# Shaping a minibinder interface against a bacterial YcfA family protein

The site on this bacterial YcfA family protein mixes nonpolar side chains with acidic and basic ones, across a helix and neighbouring strands. A binder must fit this uneven surface while accommodating charges that are costly to take out of water. All structures and outcomes here are computed, so experiments could show different effects on binding.

Target sequence: MQRDKSKVEKGLLTKGFRVNENDHHYFIYYTQECKKTTVKTKTSHTKKMKTISDHLLSQMAKQCRLTKSDFLDLIDCPLTQDKYEQILKDRDILK

Starting minibinder, 75 residues: NEEERERREREIARLARRIARALRRLGIRVLKLGERRSGDILFVYIIIQRGRTLVMDTVEEARAILRAVEEALAQ

Structure prediction before any mutation:
């Protein structure tokens, strides 16, 4: 199932990802203590792409260290930033 | 049209600046006020303490956020 790129980007911004100022293709997760992490995901910067395919959503989920289902929950609201950060800690991706 | 979209985008940015000022009056630290264009949508966002981010892309959304912050100030 595909998603609107703008809605995915809005979700990422809402859940603690920030646009990399040196390369606007990347969204980098910053912790609730505002520490930059190694967790990042990439979107197409091209204006022609308005949606993100199911395959690309799966790739983004892996980049965010989530299952596709959890990634969609992150974007669509039910998975909070607090719970996402805890998942990353439980998996030893964050210290 | 293009002119109407640009007018709405300017209004959102103006409201975001007011939101940031109101948050500061509440004692909430504003870390960044930024923008991101995604196709025809301009996101305006405010990063505040504890890494929370307020994101808006319509005038109505920005007005709702401002109203909530101003109501908190009136407490």

The binder lays three strands against the site. Each variant is compared with the template, the best design so far, and its mutations are carried forward only if it becomes the new template. Residues belong to the binder unless identified as the target's.

## 1. Positions 43, 47 and 61

The mutations are F to M at position 43, I to L at 47 and E to D at 61. F43 rests on target S6, K10 and L13, I47 lies against target R18, and E61 forms a salt bridge with target K10. With these changes, predicted binding stays about the same. M43 covers target E9, K10 and L13, while L47 and D61 keep the old partners, so conserved chemistry probably explains the tolerance.

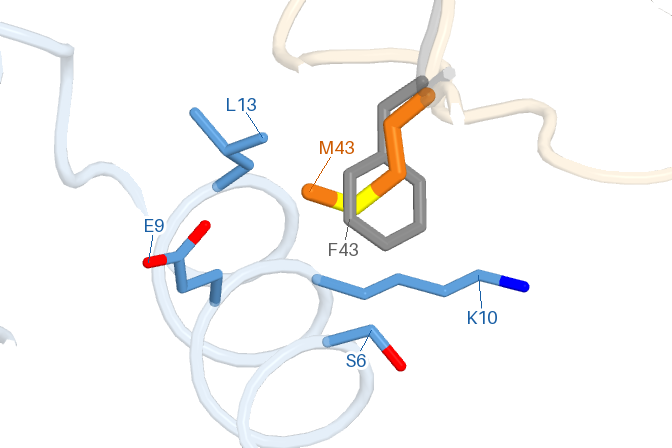
F to M at position 43, with the old side chain gray, the new one orange, and target S6, E9, K10 and L13 blue. The close-ups each come from a single predicted structure, whose polar contacts are dashed; the text goes by what most predictions agree on, which may be fewer bonds.

## 2. Positions 38 and 57

This variant carries S to T at position 38 and D to E at 57. S38 touches target S6 and hydrogen bonds to target E9, while D57 pairs with target K10. The model estimates little change in binding. T38 keeps the hydrogen bond and also reaches target K5, and E57 preserves the salt bridge.

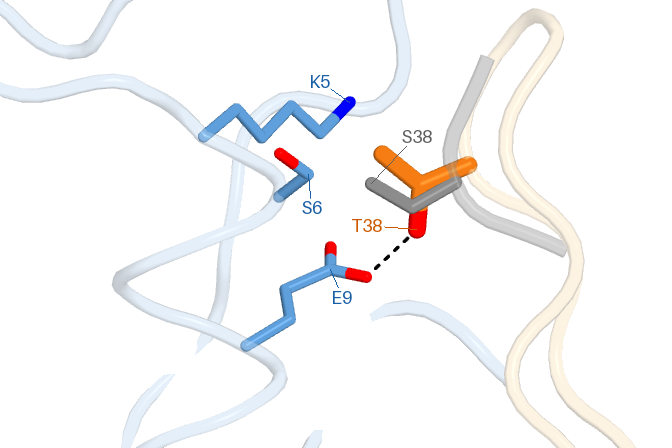
S to T at position 38, beside target K5, S6 and E9.

## 3. Positions 39, 50 and 52

G to D at position 39 accompanies R to E at 50 and R to K at 52. G39 has no lasting contact, R50 grazes target Q32, and R52 pairs with target D82. Binding is expected to stay roughly level with the template. D39 gains a salt bridge to target K5, perhaps offsetting the bridge lost at 52 and the departure of Y45 from target L13.

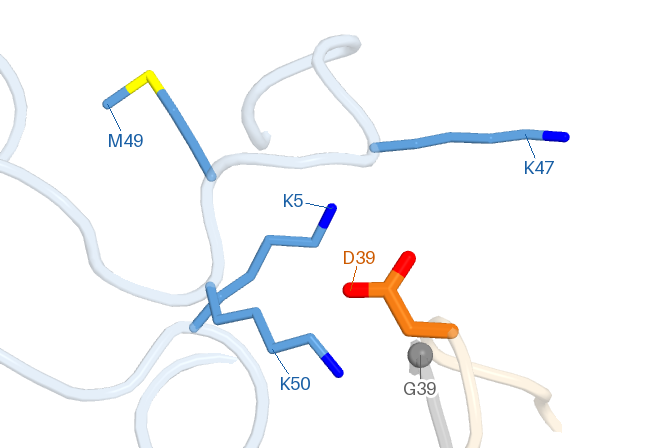
G to D at position 39, with target K5, K47, M49 and K50.

## 4. Positions 38 and 55

S to E at position 38 replaces the hydroxyl bonded to target E9, and V to E at 55 replaces a side chain nestled against target K10, L13 and T14. The predicted verdict is a severely impaired binder. No reliable bound arrangement emerges. E38 may repel target E9, and E55 may bury a charge against target L13.

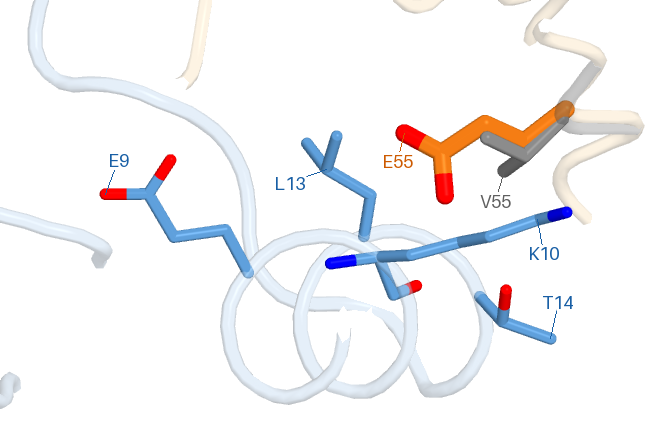
V to E at position 55, overlaid on the template's pose, with target E9, K10, L13 and T14.

## 5. Positions 38, 52 and 61

The mutations are S to V at position 38, R to P at 52 and E to K at 61. The old residues make polar interactions with target E9, D82 and K10, respectively. By prediction, this variant may well bind far less avidly. Its placement is uncertain, but each change is a plausible cause: valine lacks the hydroxyl, proline disrupts strands, and lysine could repel target K10.

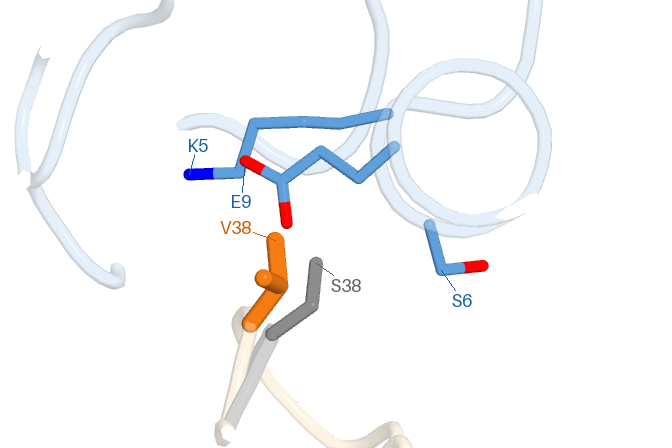
S to V at position 38, overlaid on the template's pose, with target K5, S6 and E9.

## 6. Positions 43 and 50

F to W at position 43 enlarges the ring lying on target S6, K10 and L13, and R to F at 50 alters a loop residue that brushes target Q32. The pair amounts to a large downgrade in computed binding. The model finds no dependable complex. Tryptophan may be too bulky against the target helix, though its effect cannot be separated from that of F50.

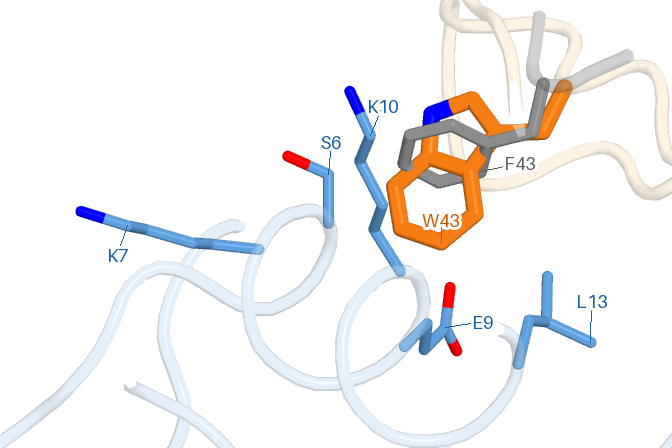
F to W at position 43, with target S6, K7, E9, K10 and L13.

## 7. Positions 43, 52 and 61

Here F to W at position 43 joins R to H at 52 and E to R at 61. F43 sits on the target helix, while R52 and E61 pair with target D82 and K10. When these changes are made, predicted binding goes down. W43 retains the ring's contacts and hydrogen bonds to the backbone of target S6, but both salt bridges vanish. D57 also loses target K10, and V55 leaves target K10 and L13. Added bulk and reversed charge may together unsettle this region.

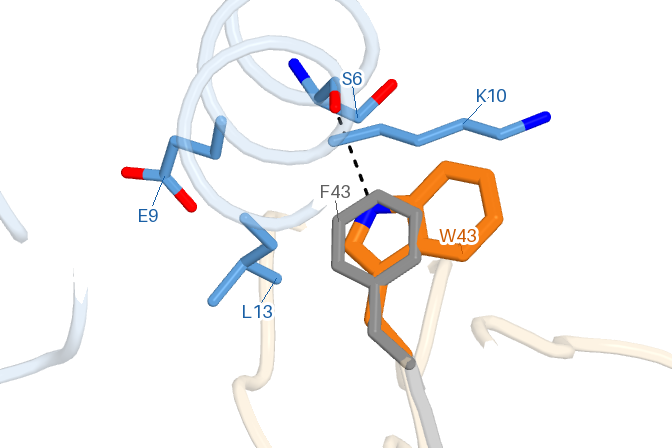
F to W at position 43, with target S6, E9, K10 and L13.

## 8. Positions 45, 50 and 55

This variant carries Y to Q at position 45, R to F at 50 and V to E at 55. Y45 and V55 both touch target L13, and R50 skims target Q32. The model estimates sharply diminished binding. The complex is poorly defined, but surrounding target L13 with polar groups is a likely cost.

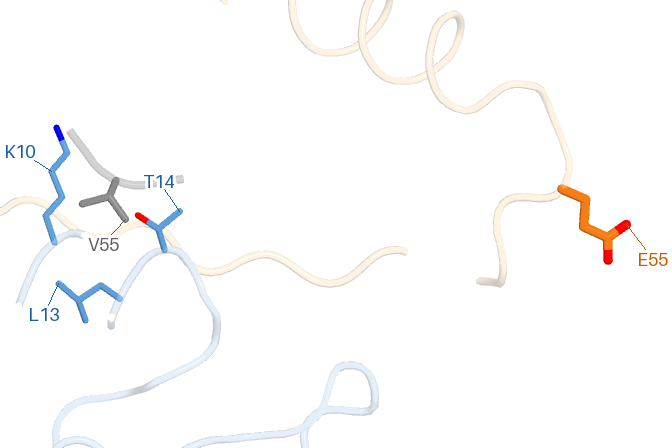
V to E at position 55, overlaid on the template's pose, with target K10, L13 and T14.

## 9. Positions 47 and 50

I to S at position 47 changes the residue lying against target R18, and R to M at 50 changes the one near target Q32. Binding is expected to fall far below that of the template. The binder cannot be placed reliably. Serine may be too small to cover the hydrocarbon stem of target R18, although M50 could also contribute.

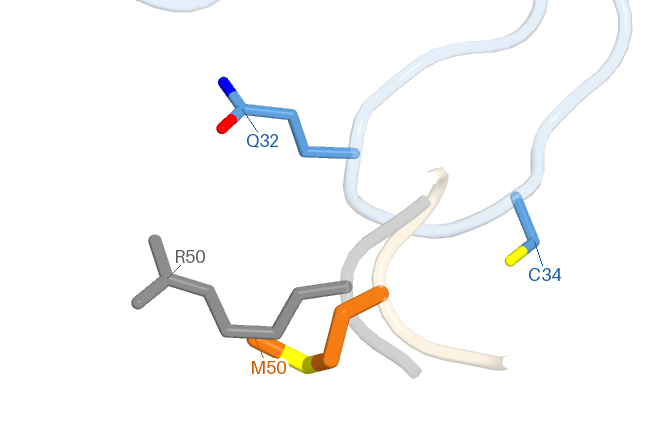
R to M at position 50, with target Q32 and C34.

## 10. Positions 31 and 47

The mutations are L to I at position 31 and I to V at 47. L31 only grazes target C34, and I47 contacts target R18. The computed verdict is an impaired binder. I31 settles onto target C34 and V47 still meets target R18, yet I41 loses target S6 and T53 loses target L13. These losses suggest that the sheet sits a little differently.

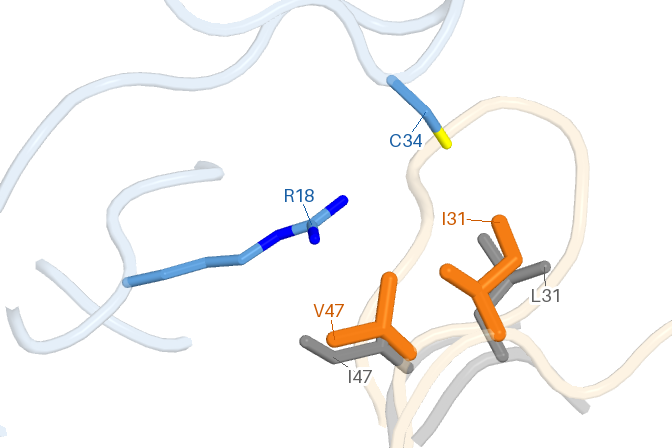
L to I at position 31 and I to V at 47, with target R18 and C34.

## 11. Positions 47, 55 and 61

I to L at position 47 comes with V to I at 55 and E to F at 61. I47 touches target R18, V55 rests on target K10, L13 and T14, and E61 pairs with target K10. The prediction is that this variant may well bind less avidly. Its bound geometry is unresolved. Since L47 is tolerated in variant 1, the missing acid or crowding at 55 seems the likelier cause.

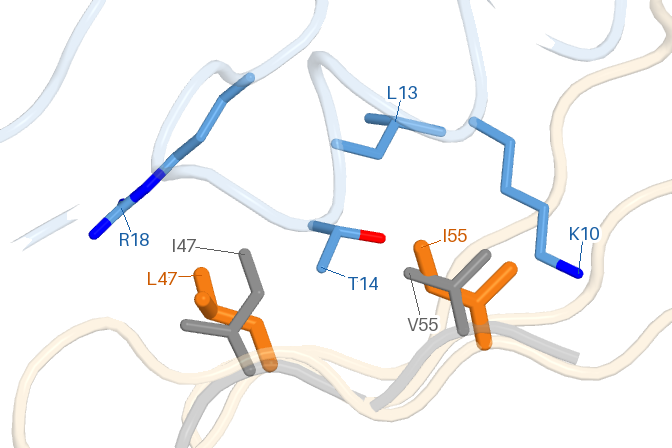
V to I at position 55 and I to L at 47, with target K10, L13, T14 and R18.

## 12. Positions 36, 43 and 50

This variant carries R to F at position 36, F to Q at 43 and R to N at 50. R36 pairs with target E9, lies on target V19 and F27, and hydrogen bonds to the backbone of target H24. F43 covers target S6, K10 and L13, while R50 is peripheral. The set is a major downgrade in modelled binding. No trustworthy pose results. A rigid ring may fit poorly at 36, and glutamine may be too polar beside target L13.

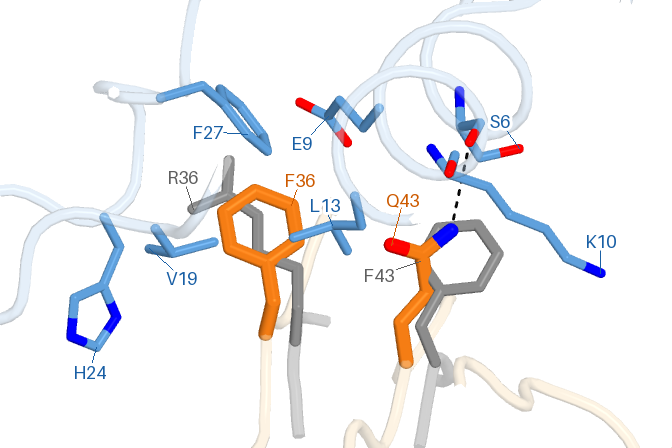
R to F at position 36 and F to Q at 43, with target S6, E9, K10, L13, V19, H24 and F27.

## 13. Positions 36, 47 and 70

The mutations are R to L at position 36, I to R at 47 and E to R at 70. R36 engages target E9, V19, H24 and F27, I47 touches target R18, and E70 has no stable contact. With these changes, predicted binding goes up greatly, and all three enter the template.

L36 gives up the salt bridge and nestles among target L13, V19, H24 and F27. This largely nonpolar pocket plausibly suits leucine better than a charged group, although no variant isolates the mutation. R47 lies against target R18 despite their like charges. The gain also comes despite I41 leaving target S6, and F43 and T53 leaving target L13.

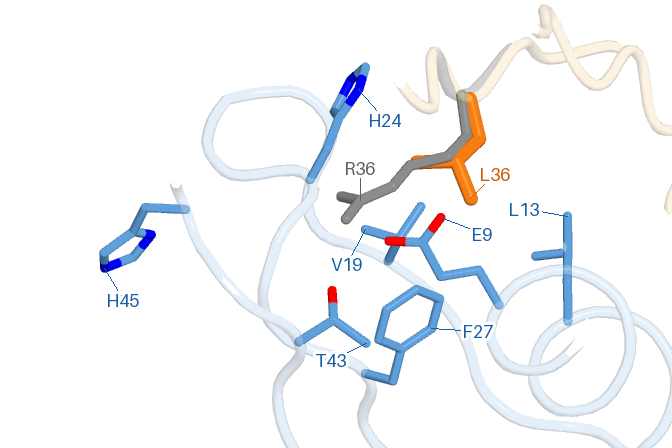
R to L at position 36, with target E9, L13, V19, H24, F27, T43 and H45.

## 14. Positions 36, 43 and 57

L to I at position 36 joins F to W at 43 and D to E at 57. L36 occupies the pocket, F43 now touches target S6 and K10, and D57 pairs with target K10. The model estimates greatly diminished binding, with no well-defined complex. E57 is tolerated in variant 2, whereas every W43 variant loses ground. Tryptophan is therefore a suspect, as is the altered branching at 36.

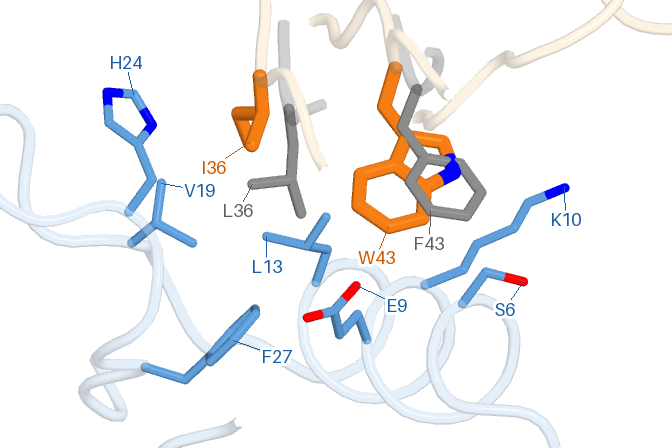
L to I at position 36 and F to W at 43, with target S6, E9, K10, L13, V19, H24 and F27.

## 15. Positions 38 and 47

S to N at position 38 changes the hydrogen bond donor to target E9, and R to E at 47 reverses the charge beside target R18. Binding is expected to decrease steeply relative to the template. Yet N38 keeps the hydrogen bond, though it leaves target S6, and E47 gains a salt bridge with target R18. The contacts do not explain so large a loss.

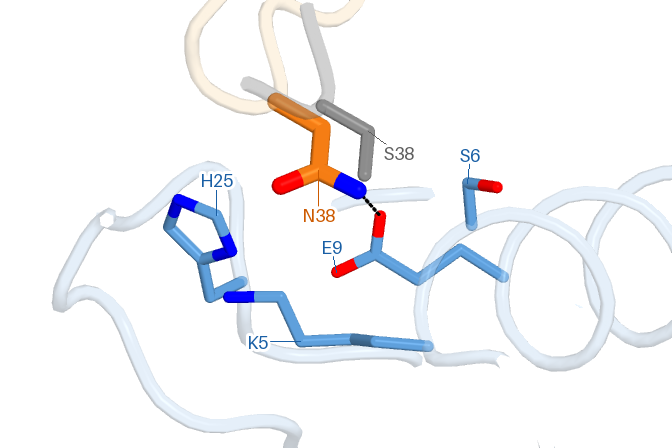
S to N at position 38, with target K5, S6, E9 and H25.

## 16. Positions 35 and 47

This variant carries E to R at position 35 and R to M at 47. E35 brushes target H24, and R47 lies along target R18. The predicted verdict is a roughly equivalent binder, so the template stands. R35 only skims target E21, while M47 maintains contact with target R18. A positive charge therefore seems dispensable at 47.

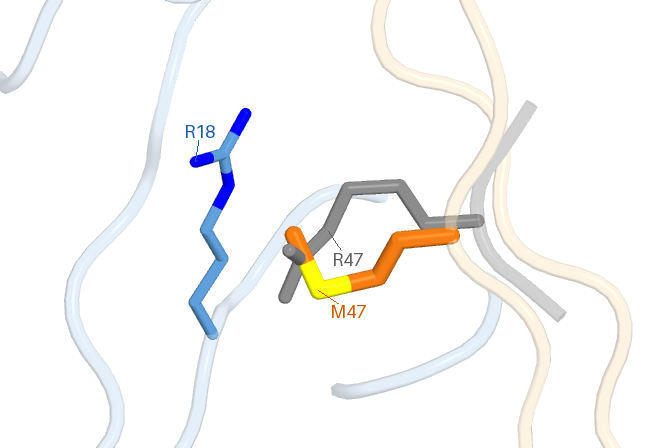
R to M at position 47, beside target R18.

## 17. Positions 24 and 43

The mutations are R to E at position 24 and F to L at 43. R24, in the first helix, makes no lasting contact, and F43 rests on target S6 and K10. By prediction, this variant may well bind far more avidly, and both mutations enter the template.

L43 covers target E9, K10 and L13. I41 regains target S6, T53 regains target L13, and L36 adds target E9. The smaller side chain probably lets the sheet settle against the target helix, although an indirect effect of E24, which also lacks a stable contact, cannot be excluded.

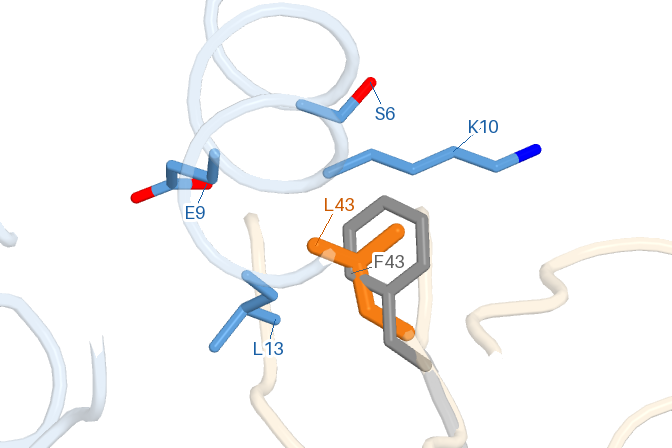
F to L at position 43, with target S6, E9, K10 and L13.

## 18. Positions 36, 47 and 52

L to S at position 36 accompanies R to F at 47 and R to H at 52. L36 contacts target E9, L13, V19, H24 and F27, R47 touches target R18, and R52 now has no regular partner. Together they are a large downgrade in computed binding. S36 scarcely reaches target V19, F47 stays on target R18, and H52 grazes target Q32. The vacated pocket is the likeliest cause, even though Y45 now touches target V19.

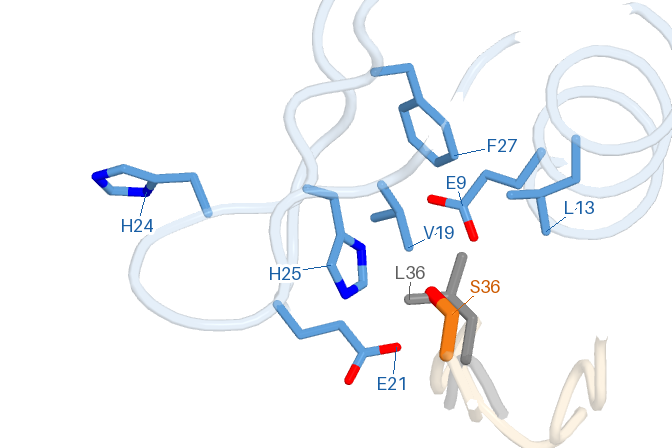
L to S at position 36, with target E9, L13, V19, E21, H24, H25 and F27.

## The resulting design and the target's preferences

Variant 17 is the best overall, with predicted binding far above that of the start. It carries R to E at position 24, R to L at 36, F to L at 43, I to R at 47 and E to R at 70.

Final sequence: NEEERERREREIARLARRIARALERLGIRVLKLGELRSGDILLVYIRIQRGRTLVMDTVEEARAILRAVREALAQ

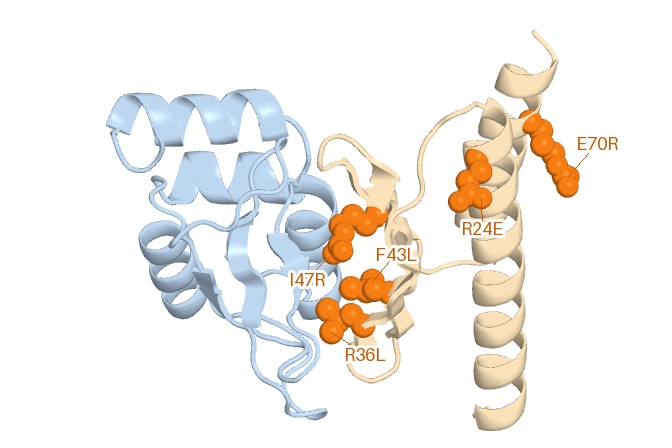
The final complex, with the target pale blue, the binder pale orange, and side chains that differ from the start as orange spheres.

Because every variant combines mutations, preferences at single positions are inferences. The predictions favor a closely fitted nonpolar core around target L13: leucine at 36 in the pocket lined by target V19, H24 and F27, leucine at 43 against the helix, and valine at 55, supported by T53. At 47, they favor a side chain able to lie along target R18, such as arginine or methionine.

Around this core, they favor a small hydroxyl residue at 38 for target E9, and acids at 57 and 61 for target K10. In the final model, I41 also rests on target S6, D40 pairs with target K50, and the G51 backbone hydrogen bonds to target Q81.

The predictions disfavor variants with serine, isoleucine or phenylalanine at 36, tryptophan or glutamine at 43, or glutamate or isoleucine at 55, and those lacking the hydroxyl at 38 or the acid at 61. At 47, they argue against serine, valine, phenylalanine and even glutamate, despite its modelled salt bridge.